The surface that the binder covers on its target, a thioredoxin family protein from Priestia flexa, combines a β-strand, a neighbouring loop and the helix at the C-terminal end. It is partly greasy and partly charged, with acidic and basic side chains close together. The binder is a nanobody (VHH). All structures and binding effects here are computed, not measured, and any of them may be wrong.

Target: MVFIMNSQYKAKAELYSDQASIKQLNQKLKESQDLYVYYYQVNCEHCKRVSPFLIPLAKKQGKEFTILNLEKYPDGWNQMFIMETPTLIYYRNGQEFGRIEGEHTEEEYKNFFKKY

Starting nanobody: QVKLEESGGGSVQAGGSLRLSCAASGHTAGIRGQGWFRQVPGKEREGVARIRSRGGSKWYADSVRDRFTISQDNAKNTVYLQMNSLKLEDTAIYYCTLLIESEEEIFIYDTVWGQGTQVTVSS

Backbone model:
């Protein structure tokens, strides 16, 4: 039991390894030509359902990717105009070009990545 | 397909007021929200105020809360920013923006940006 719980904890930590603070996110926005940012909450059932497939999918796109925890960094709601979670936003040279809001299927997220 | 036209910028003394307008034209169906960002030269663009098209929920940056008011006239596809008690720190280029449903996928919102209007506050 303890071993199984430790393995789940390590897997969750690896999944969210690209997390940033708001300060780090603002720096990445300045540095990156193309950036995806995933906005989520730990206590969000929609986020729990999509994170296991959305995060790996985002990492495969060949562009910079980071994650912002809105429970830990609540200023992100207003600063990034986040109206619900999960939300995925594409930025080019620090400027928002588009976003997908709410829980969607893997295919719908793939369509977002094809557009952006 | 959708265009934004900002107006109402200009110069004003500290303590004064200005009203910015942002008119959306063209294909305006599916607007999720509209708002205002501002940029001081050498600094990052920051959100000022936003309004959700349905329901009219509003958000303000802390630095402008109680001084600025965002409103909408849906018949004219226009959003307004009333800026009162202006401070030197409010000097910036103000950009109108909107989130609109993509033609390809209704769950994807495209961001459209205006060209910007200068607001200058002097003492």

Residues are numbered sequentially along each chain, not by an antibody scheme. In the starting model, CDR3 does most of the work. Binder Y109 and T111 pair backbone to backbone with target R99 and F97, binder I108 packs against target I100 and F112, and binder E104 and D110 form salt bridges with target K115. CDR2 lies over target F81, M83 and N78, while framework E44 pairs with target K30 and framework W113 covers target Q95. Each step below mutates the template, meaning the best design so far, and a change is kept only when the variant is predicted to bind better.

Step 1 is R50E + I108T + D110P. In the template, R50 (CDR2) packs on target F81, I108 on target I100 and F112, and D110 bonds to target K115 and Y116. In this binder, the triple mutation is predicted to reduce binding strongly, so the template stays. The model doesn't settle on a pose, so there are no new contacts to read. Proline has no charge to offer K115, which may contribute, but the three changes can't be separated.

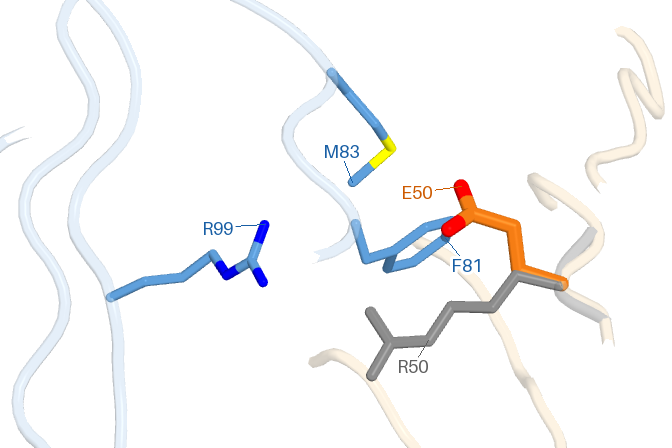
Binder R50E laid onto the template's pose, near target F81, M83 and R99, with the old side chain gray, the new one orange and the target's residues blue. These views use one predicted model apiece and draw its polar contacts as dashes; the discussion ignores those that don't recur across predictions.

Step 2 is R32F + E105Q + D110E. R32 (CDR1) packs on target M83 and forms salt bridges with target E84 and E101, E105 hydrogen-bonds to target N111, and D110 is as before. According to the prediction, this variant binds the target much worse than the template, which is unchanged. F32 makes only marginal contact with target E101, Q105 packs on N111 without the hydrogen bond, and E110 keeps the salt bridge to K115 but not the bond to Y116. Binder S102 also loses its bond to K115. The combined loss of polar contacts is a plausible cause.

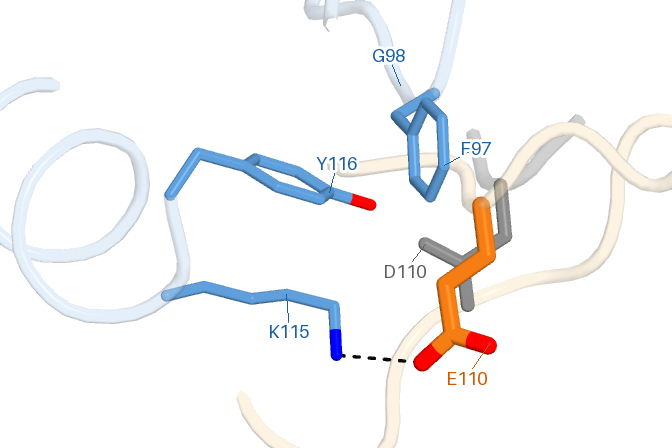
Binder D110E near target F97, G98, K115 and Y116.

Step 3 is R50F + W59L + I108W. R50 packs on target F81, W59 (CDR2) on target N78, and I108 on target I100 and F112. For this variant, we'd expect binding to be weaker than the template's, so nothing is carried forward. Yet the new side chains are well occupied: F50 packs on F81 and M83, L59 on F81, and W108 on I100, N111, F112 and K115. Elsewhere, binder D62 comes close to target D75, and that like-charge pairing may be part of the cost.

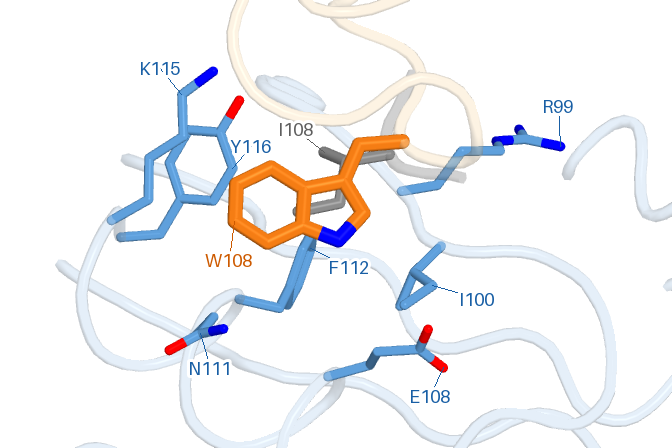
Binder I108W near target R99, I100, E108, N111, F112, K115 and Y116.

Step 4 is L99Y + I108V + T111I. L99 packs on target F81 and R99, I108 sits on I100 and F112, and T111 hydrogen-bonds to target E96, packs on E96 and F97, and pairs with F97 through its backbone. In this binder, the combination is predicted to reduce binding strongly, and the template stands. No reliable pose emerges. Isoleucine can't replace threonine's hydrogen bond to E96, which may matter here, though the step doesn't isolate it.

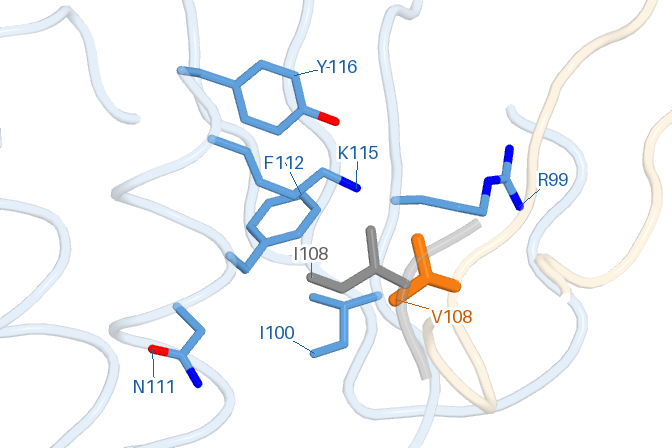
Binder I108V near target R99, I100, N111, F112, K115 and Y116.

Step 5 is R50K + S102L + Y109D. R50 packs on target F81, S102 hydrogen-bonds to target K115, and Y109 packs on target R99 and E101 besides its backbone bond to R99. According to the prediction, the variant binds the target far worse than the template, so all three are dropped. Its placement is too uncertain to give contacts. Y109D removes an aromatic ring and puts a negative charge near E101, a likely but unproven contributor.

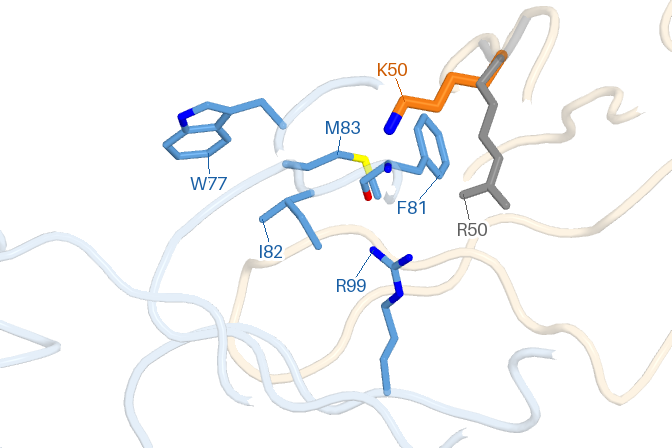
Binder R50K laid onto the template's pose, near target W77, F81, I82, M83 and R99.

Step 6 is D110E alone. D110 forms a salt bridge with target K115 and a hydrogen bond with target Y116. For the D110E variant, we'd expect binding to be much weaker than the template's, and D110 remains. E110 still pairs with K115, but the bond to Y116 disappears, as does the one between binder E105 and target N111. The charge is the same, so the longer side chain probably fits this spot less well.

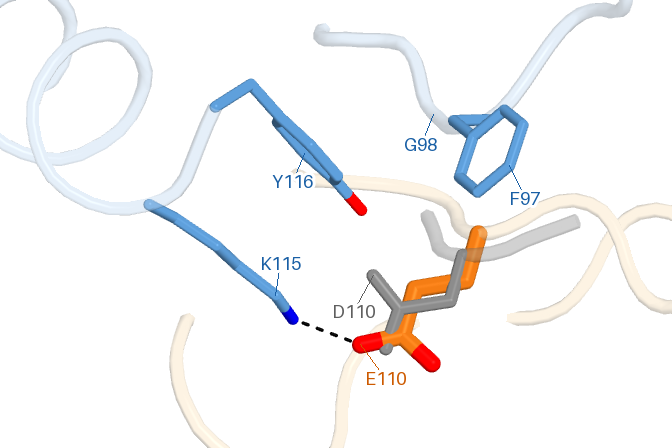
Binder D110E near target F97, G98, K115 and Y116.

Step 7 is R50I + S102E + T111Y. R50 packs on target F81, S102 bonds to target K115, and T111 holds target E96 and F97. In this binder, the three mutations together are predicted to reduce binding strongly, and the template is kept. The pose is unresolved. Tyrosine is much bulkier than threonine and may crowd the strand, but the blame can't be assigned.

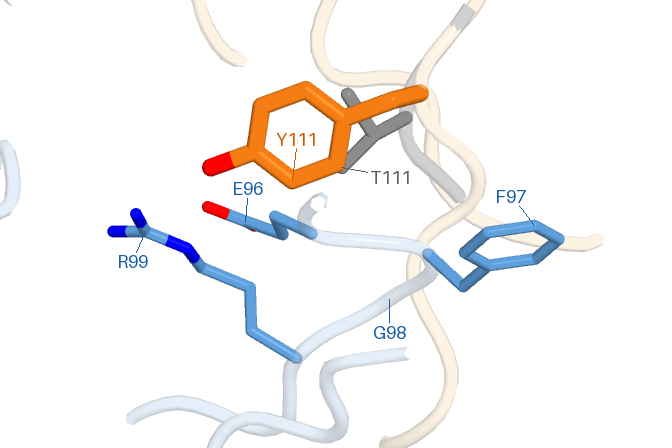
Binder T111Y laid onto the template's pose, near target E96, F97, G98 and R99.

Step 8 is R32A + E103R + F107Y. R32 packs on target M83 and pairs with target E84 and E101, E103 has no steady contact with the target, and F107 packs on target H104 and E108. According to the prediction, this variant binds the target better than the template, so all three mutations are carried forward. A32 and R103 make no steady contact, whereas Y107 packs on I100, H104 and E108 and hydrogen-bonds to N111. Tyrosine keeps the ring and adds a hydroxyl, a reasonable source of the gain, but the step doesn't separate it from the other two changes.

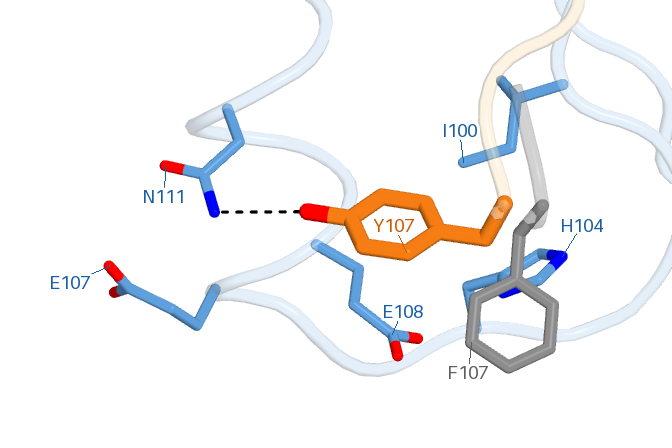
Binder F107Y near target I100, H104, E107, E108 and N111.

Step 9 is Y109V alone. In the new template, Y109 packs on target R99 and shares a backbone hydrogen bond with it. For the Y109V variant, we'd expect binding to be much weaker than the template's, so Y109 stays. V109 keeps the backbone bond but not the packing, and binder R52, L99 and S102 each lose a contact too. The likely cause is the missing ring, since valine is too small to cover R99 in the same way.

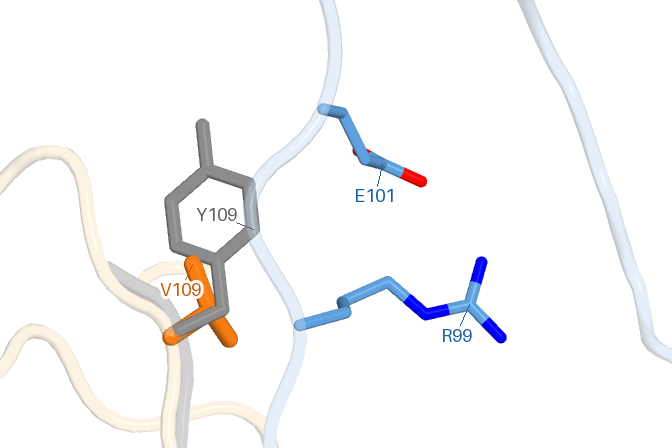
Binder Y109V near target R99 and E101.

Step 10 is Y107M alone. Y107 packs on target I100, H104 and E108 and hydrogen-bonds to target N111. In this binder, Y107M is predicted to reduce binding strongly, and Y107 is retained. The model finds no dependable pose. Methionine is greasy and fairly large but has neither ring nor hydroxyl, so size alone is probably not enough.

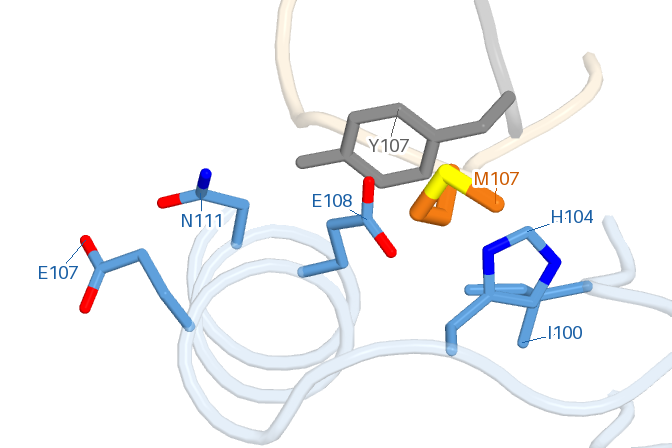
Binder Y107M laid onto the template's pose, near target I100, H104, E107, E108 and N111.

Step 11 is T28I + R54K + D110E. T28 (CDR1) and R54 (CDR2) have no steady contact with the target, and D110 forms a salt bridge with target K115. According to the prediction, the variant binds the target worse than the template, so none of the three is adopted. I28 and K54 still touch nothing steadily, while E110 packs on K115 and keeps the salt bridge. These contacts don't account for the loss, though the longer acid is a possible culprit.

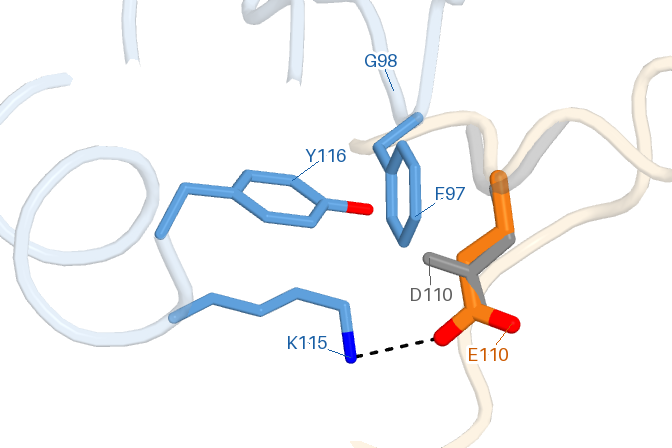
Binder D110E near target F97, G98, K115 and Y116.

Step 12 is T111N alone. T111 hydrogen-bonds to target E96, packs on E96 and F97, and pairs with F97 through its backbone. For the T111N variant, we'd expect binding to be much weaker than the template's, and the threonine stays. N111 keeps the packing and the backbone pairing and now bonds to the backbone of E96, but the whole pose shifts. Binder F37, E44 and R52 lose contacts with target F81, N26 and E84. Asparagine's different shape may be what disturbs the fit.

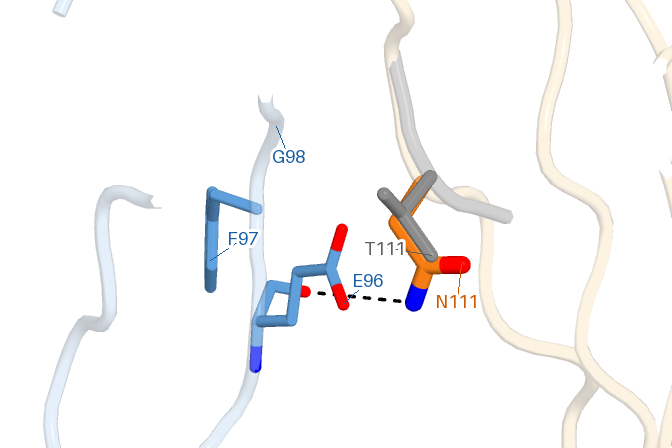
Binder T111N near target E96, F97 and G98.

Step 13 is Y107N alone. Y107 packs on target I100, H104 and E108 and bonds to target N111. In this binder, Y107N is predicted to reduce binding strongly, leaving the template as it is. N107 packs only on H104, and binder E104 loses its salt bridge with target K115. Asparagine is polar but small and has no ring, so it probably leaves much of this patch uncovered.

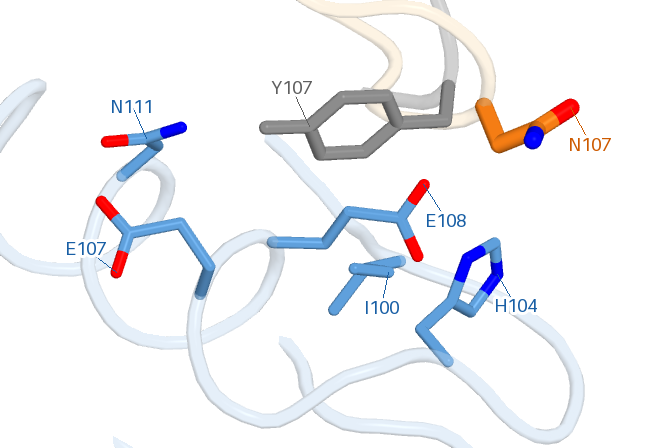
Binder Y107N near target I100, H104, E107, E108 and N111.

Step 14 is E105R + Y107F + Y109T. E105 packs on target N111, Y107 makes the contacts just described, and Y109 packs on target R99 and pairs with its backbone. According to the prediction, the variant binds the target much worse than the template, which is kept. There is no trustworthy pose to examine. Y109T gives up a ring and Y107F a hydroxyl, and either could contribute.

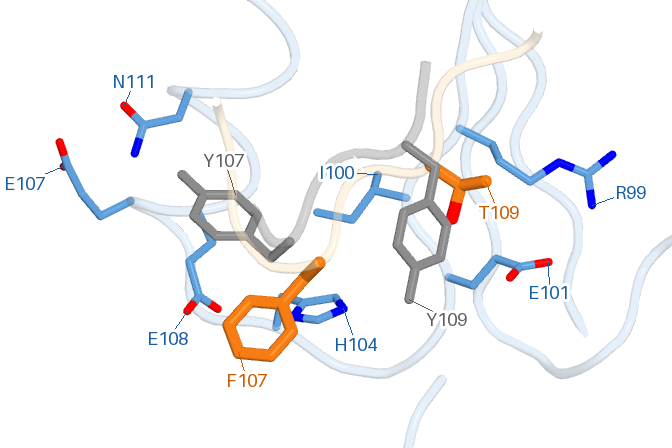
Binder Y107F and Y109T near target R99, I100, E101, H104, E107, E108 and N111.

Step 15 is T28I + G55S + S57K. T28 in CDR1 and G55 and S57 in CDR2 all lack steady contact with the target. For this variant, we'd expect binding to be stronger than the template's, so the three mutations join it. The new side chains don't touch the target steadily either. Binder D110 regains its bond to target Y116, while S102 and E104 lose theirs to K115. The contacts don't explain the gain.

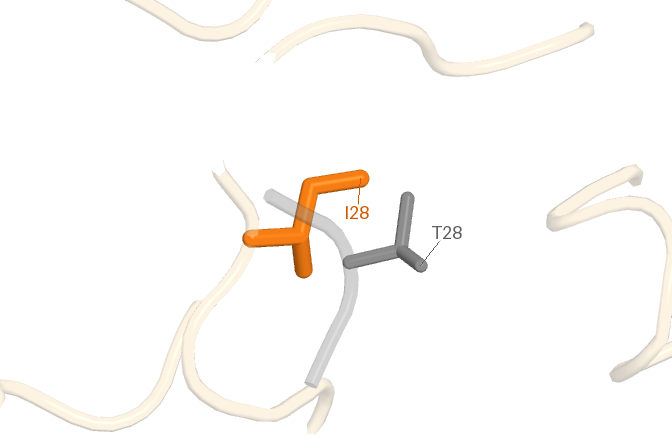
Binder T28I, with no target residue close enough to be drawn.

Step 16 is E105G + I108V + Y109T. E105 packs on target N111, I108 on target N111, F112 and K115, and Y109 on target R99 and E101. In this binder, the combination is predicted to reduce binding strongly, and it is discarded. G105 touches nothing steadily, V108 packs on I100 and F112, and T109 keeps only the backbone bond to R99. Three side chains shrink at once, so lost packing is the likely reason.

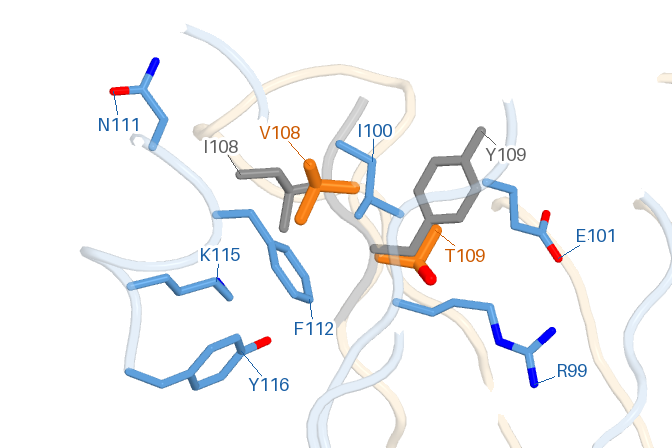
Binder I108V and Y109T near target R99, I100, E101, N111, F112, K115 and Y116.

Step 17 is Q34M alone. Q34 (CDR1) has no steady contact with the target. According to the prediction, the Q34M variant binds the target better than the template, so M34 is carried forward. M34 itself only grazes target F81, but binder R50 gains a hydrogen bond to target N78. A greasy side chain may suit this spot better than a polar one, though the contacts give only thin support.

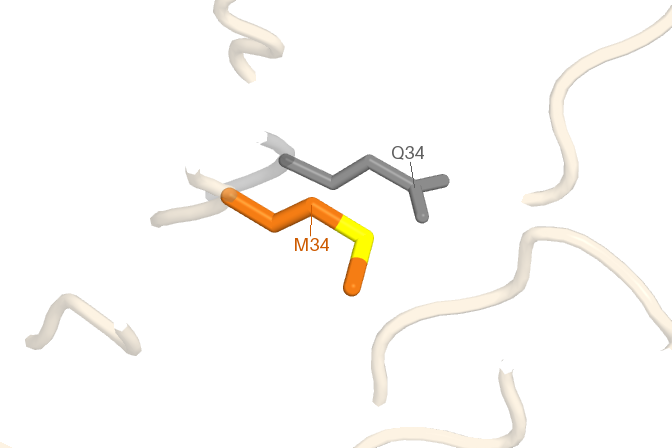
Binder Q34M, with no target residue close enough to be drawn.

Step 18 is R50V + E104L + Y107G. In the template, R50 hydrogen-bonds to target N78 and to the backbone of target W77 and I82, and packs on F81 and M83. E104 forms a salt bridge with target K115, and Y107 holds I100, H104, E108 and N111. For this variant, we'd expect binding to be much weaker than the template's, so it is rejected. V50 keeps the packing but none of the hydrogen bonds, L104 has little contact with N111 and K115, and G107 offers only a backbone bond to E101. Losing charge, polarity and a ring together is a likely explanation.

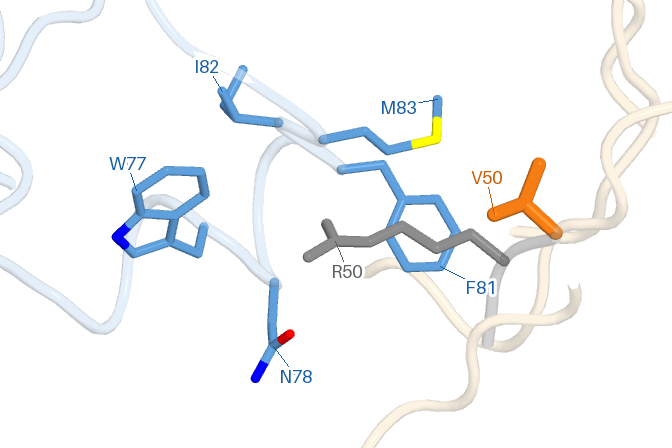
Binder R50V near target W77, N78, F81, I82 and M83.

Step 19 is R50W + Y107A + T111I. R50 and Y107 make the contacts listed in step 18, and T111 bonds to target E96 and lies along F97. In this binder, the triple mutation is predicted to reduce binding strongly, and the template is unchanged. The pose can't be pinned down. Alanine leaves almost nothing of Y107's side chain, and neither tryptophan nor isoleucine replaces the polar contacts lost at the other two positions, which may add up.

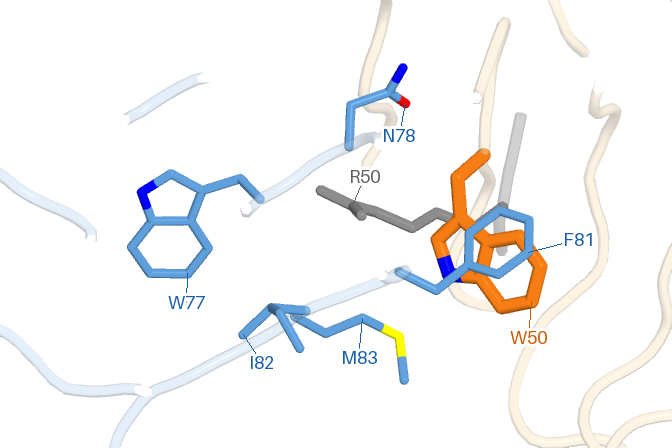
Binder R50W near target W77, N78, F81, I82 and M83.

The best design overall is therefore the template from step 17. It carries T28I, R32A, Q34M, G55S, S57K, E103R and F107Y, and is predicted to bind far better than the starting nanobody.

Final nanobody: QVKLEESGGGSVQAGGSLRLSCAASGHIAGIAGMGWFRQVPGKEREGVARIRSRSGKKWYADSVRDRFTISQDNAKNTVYLQMNSLKLEDTAIYYCTLLIESREEIYIYDTVWGQGTQVTVSS

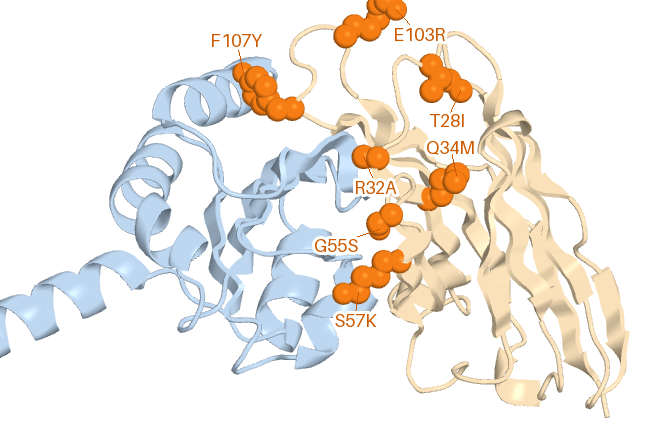
The whole final complex, with the target in pale blue, the binder in pale orange and the side chains that differ from the start as orange spheres.

For this target, the predictions favor a CDR3 that lies along the strand and reaches the C-terminal helix. Position 109 wants a tyrosine, whose ring covers target R99 and E101. Valine alone costs a lot, and aspartate and threonine appear only in losing combinations. Position 107 wants an aromatic ring, and preferably tyrosine, over target I100, H104 and E108 with N111 in reach. Methionine and asparagine each fail alone, while the evidence against phenylalanine, glycine and alanine comes from combinations.

Position 110 wants a short acid facing target K115. Glutamate is predicted to be worse alone and in both combinations, even though it keeps the salt bridge. Position 111 favors threonine beside target E96 and F97. Asparagine is costly alone, and isoleucine and tyrosine do no better in company. Isoleucine at 108 looks sensible against target F112, but threonine, valine and tryptophan were tried there only alongside other changes.

In CDR2, arginine at 50 can both pack on target F81 and M83 and hydrogen-bond around N78. All six replacements sit in losing combinations, so the case for it is suggestive, not isolated. An acid at 104 to pair with K115 has similar, thinner support. Binder R52, which pairs with target E84 and E101 in the final model, and W113, which covers Q95, were never mutated and are best left alone until tested.

Away from the main contacts there is more freedom. Methionine at 34 is favored on its own, and the changes at 28, 55 and 57 are favored as a group. Arginine at 32 seems dispensable, since alanine there is part of a winning set. The things to avoid are shrinking the CDR3 aromatics, lengthening the acid at 110, and assuming that a mutation which keeps or adds contacts must also improve predicted binding.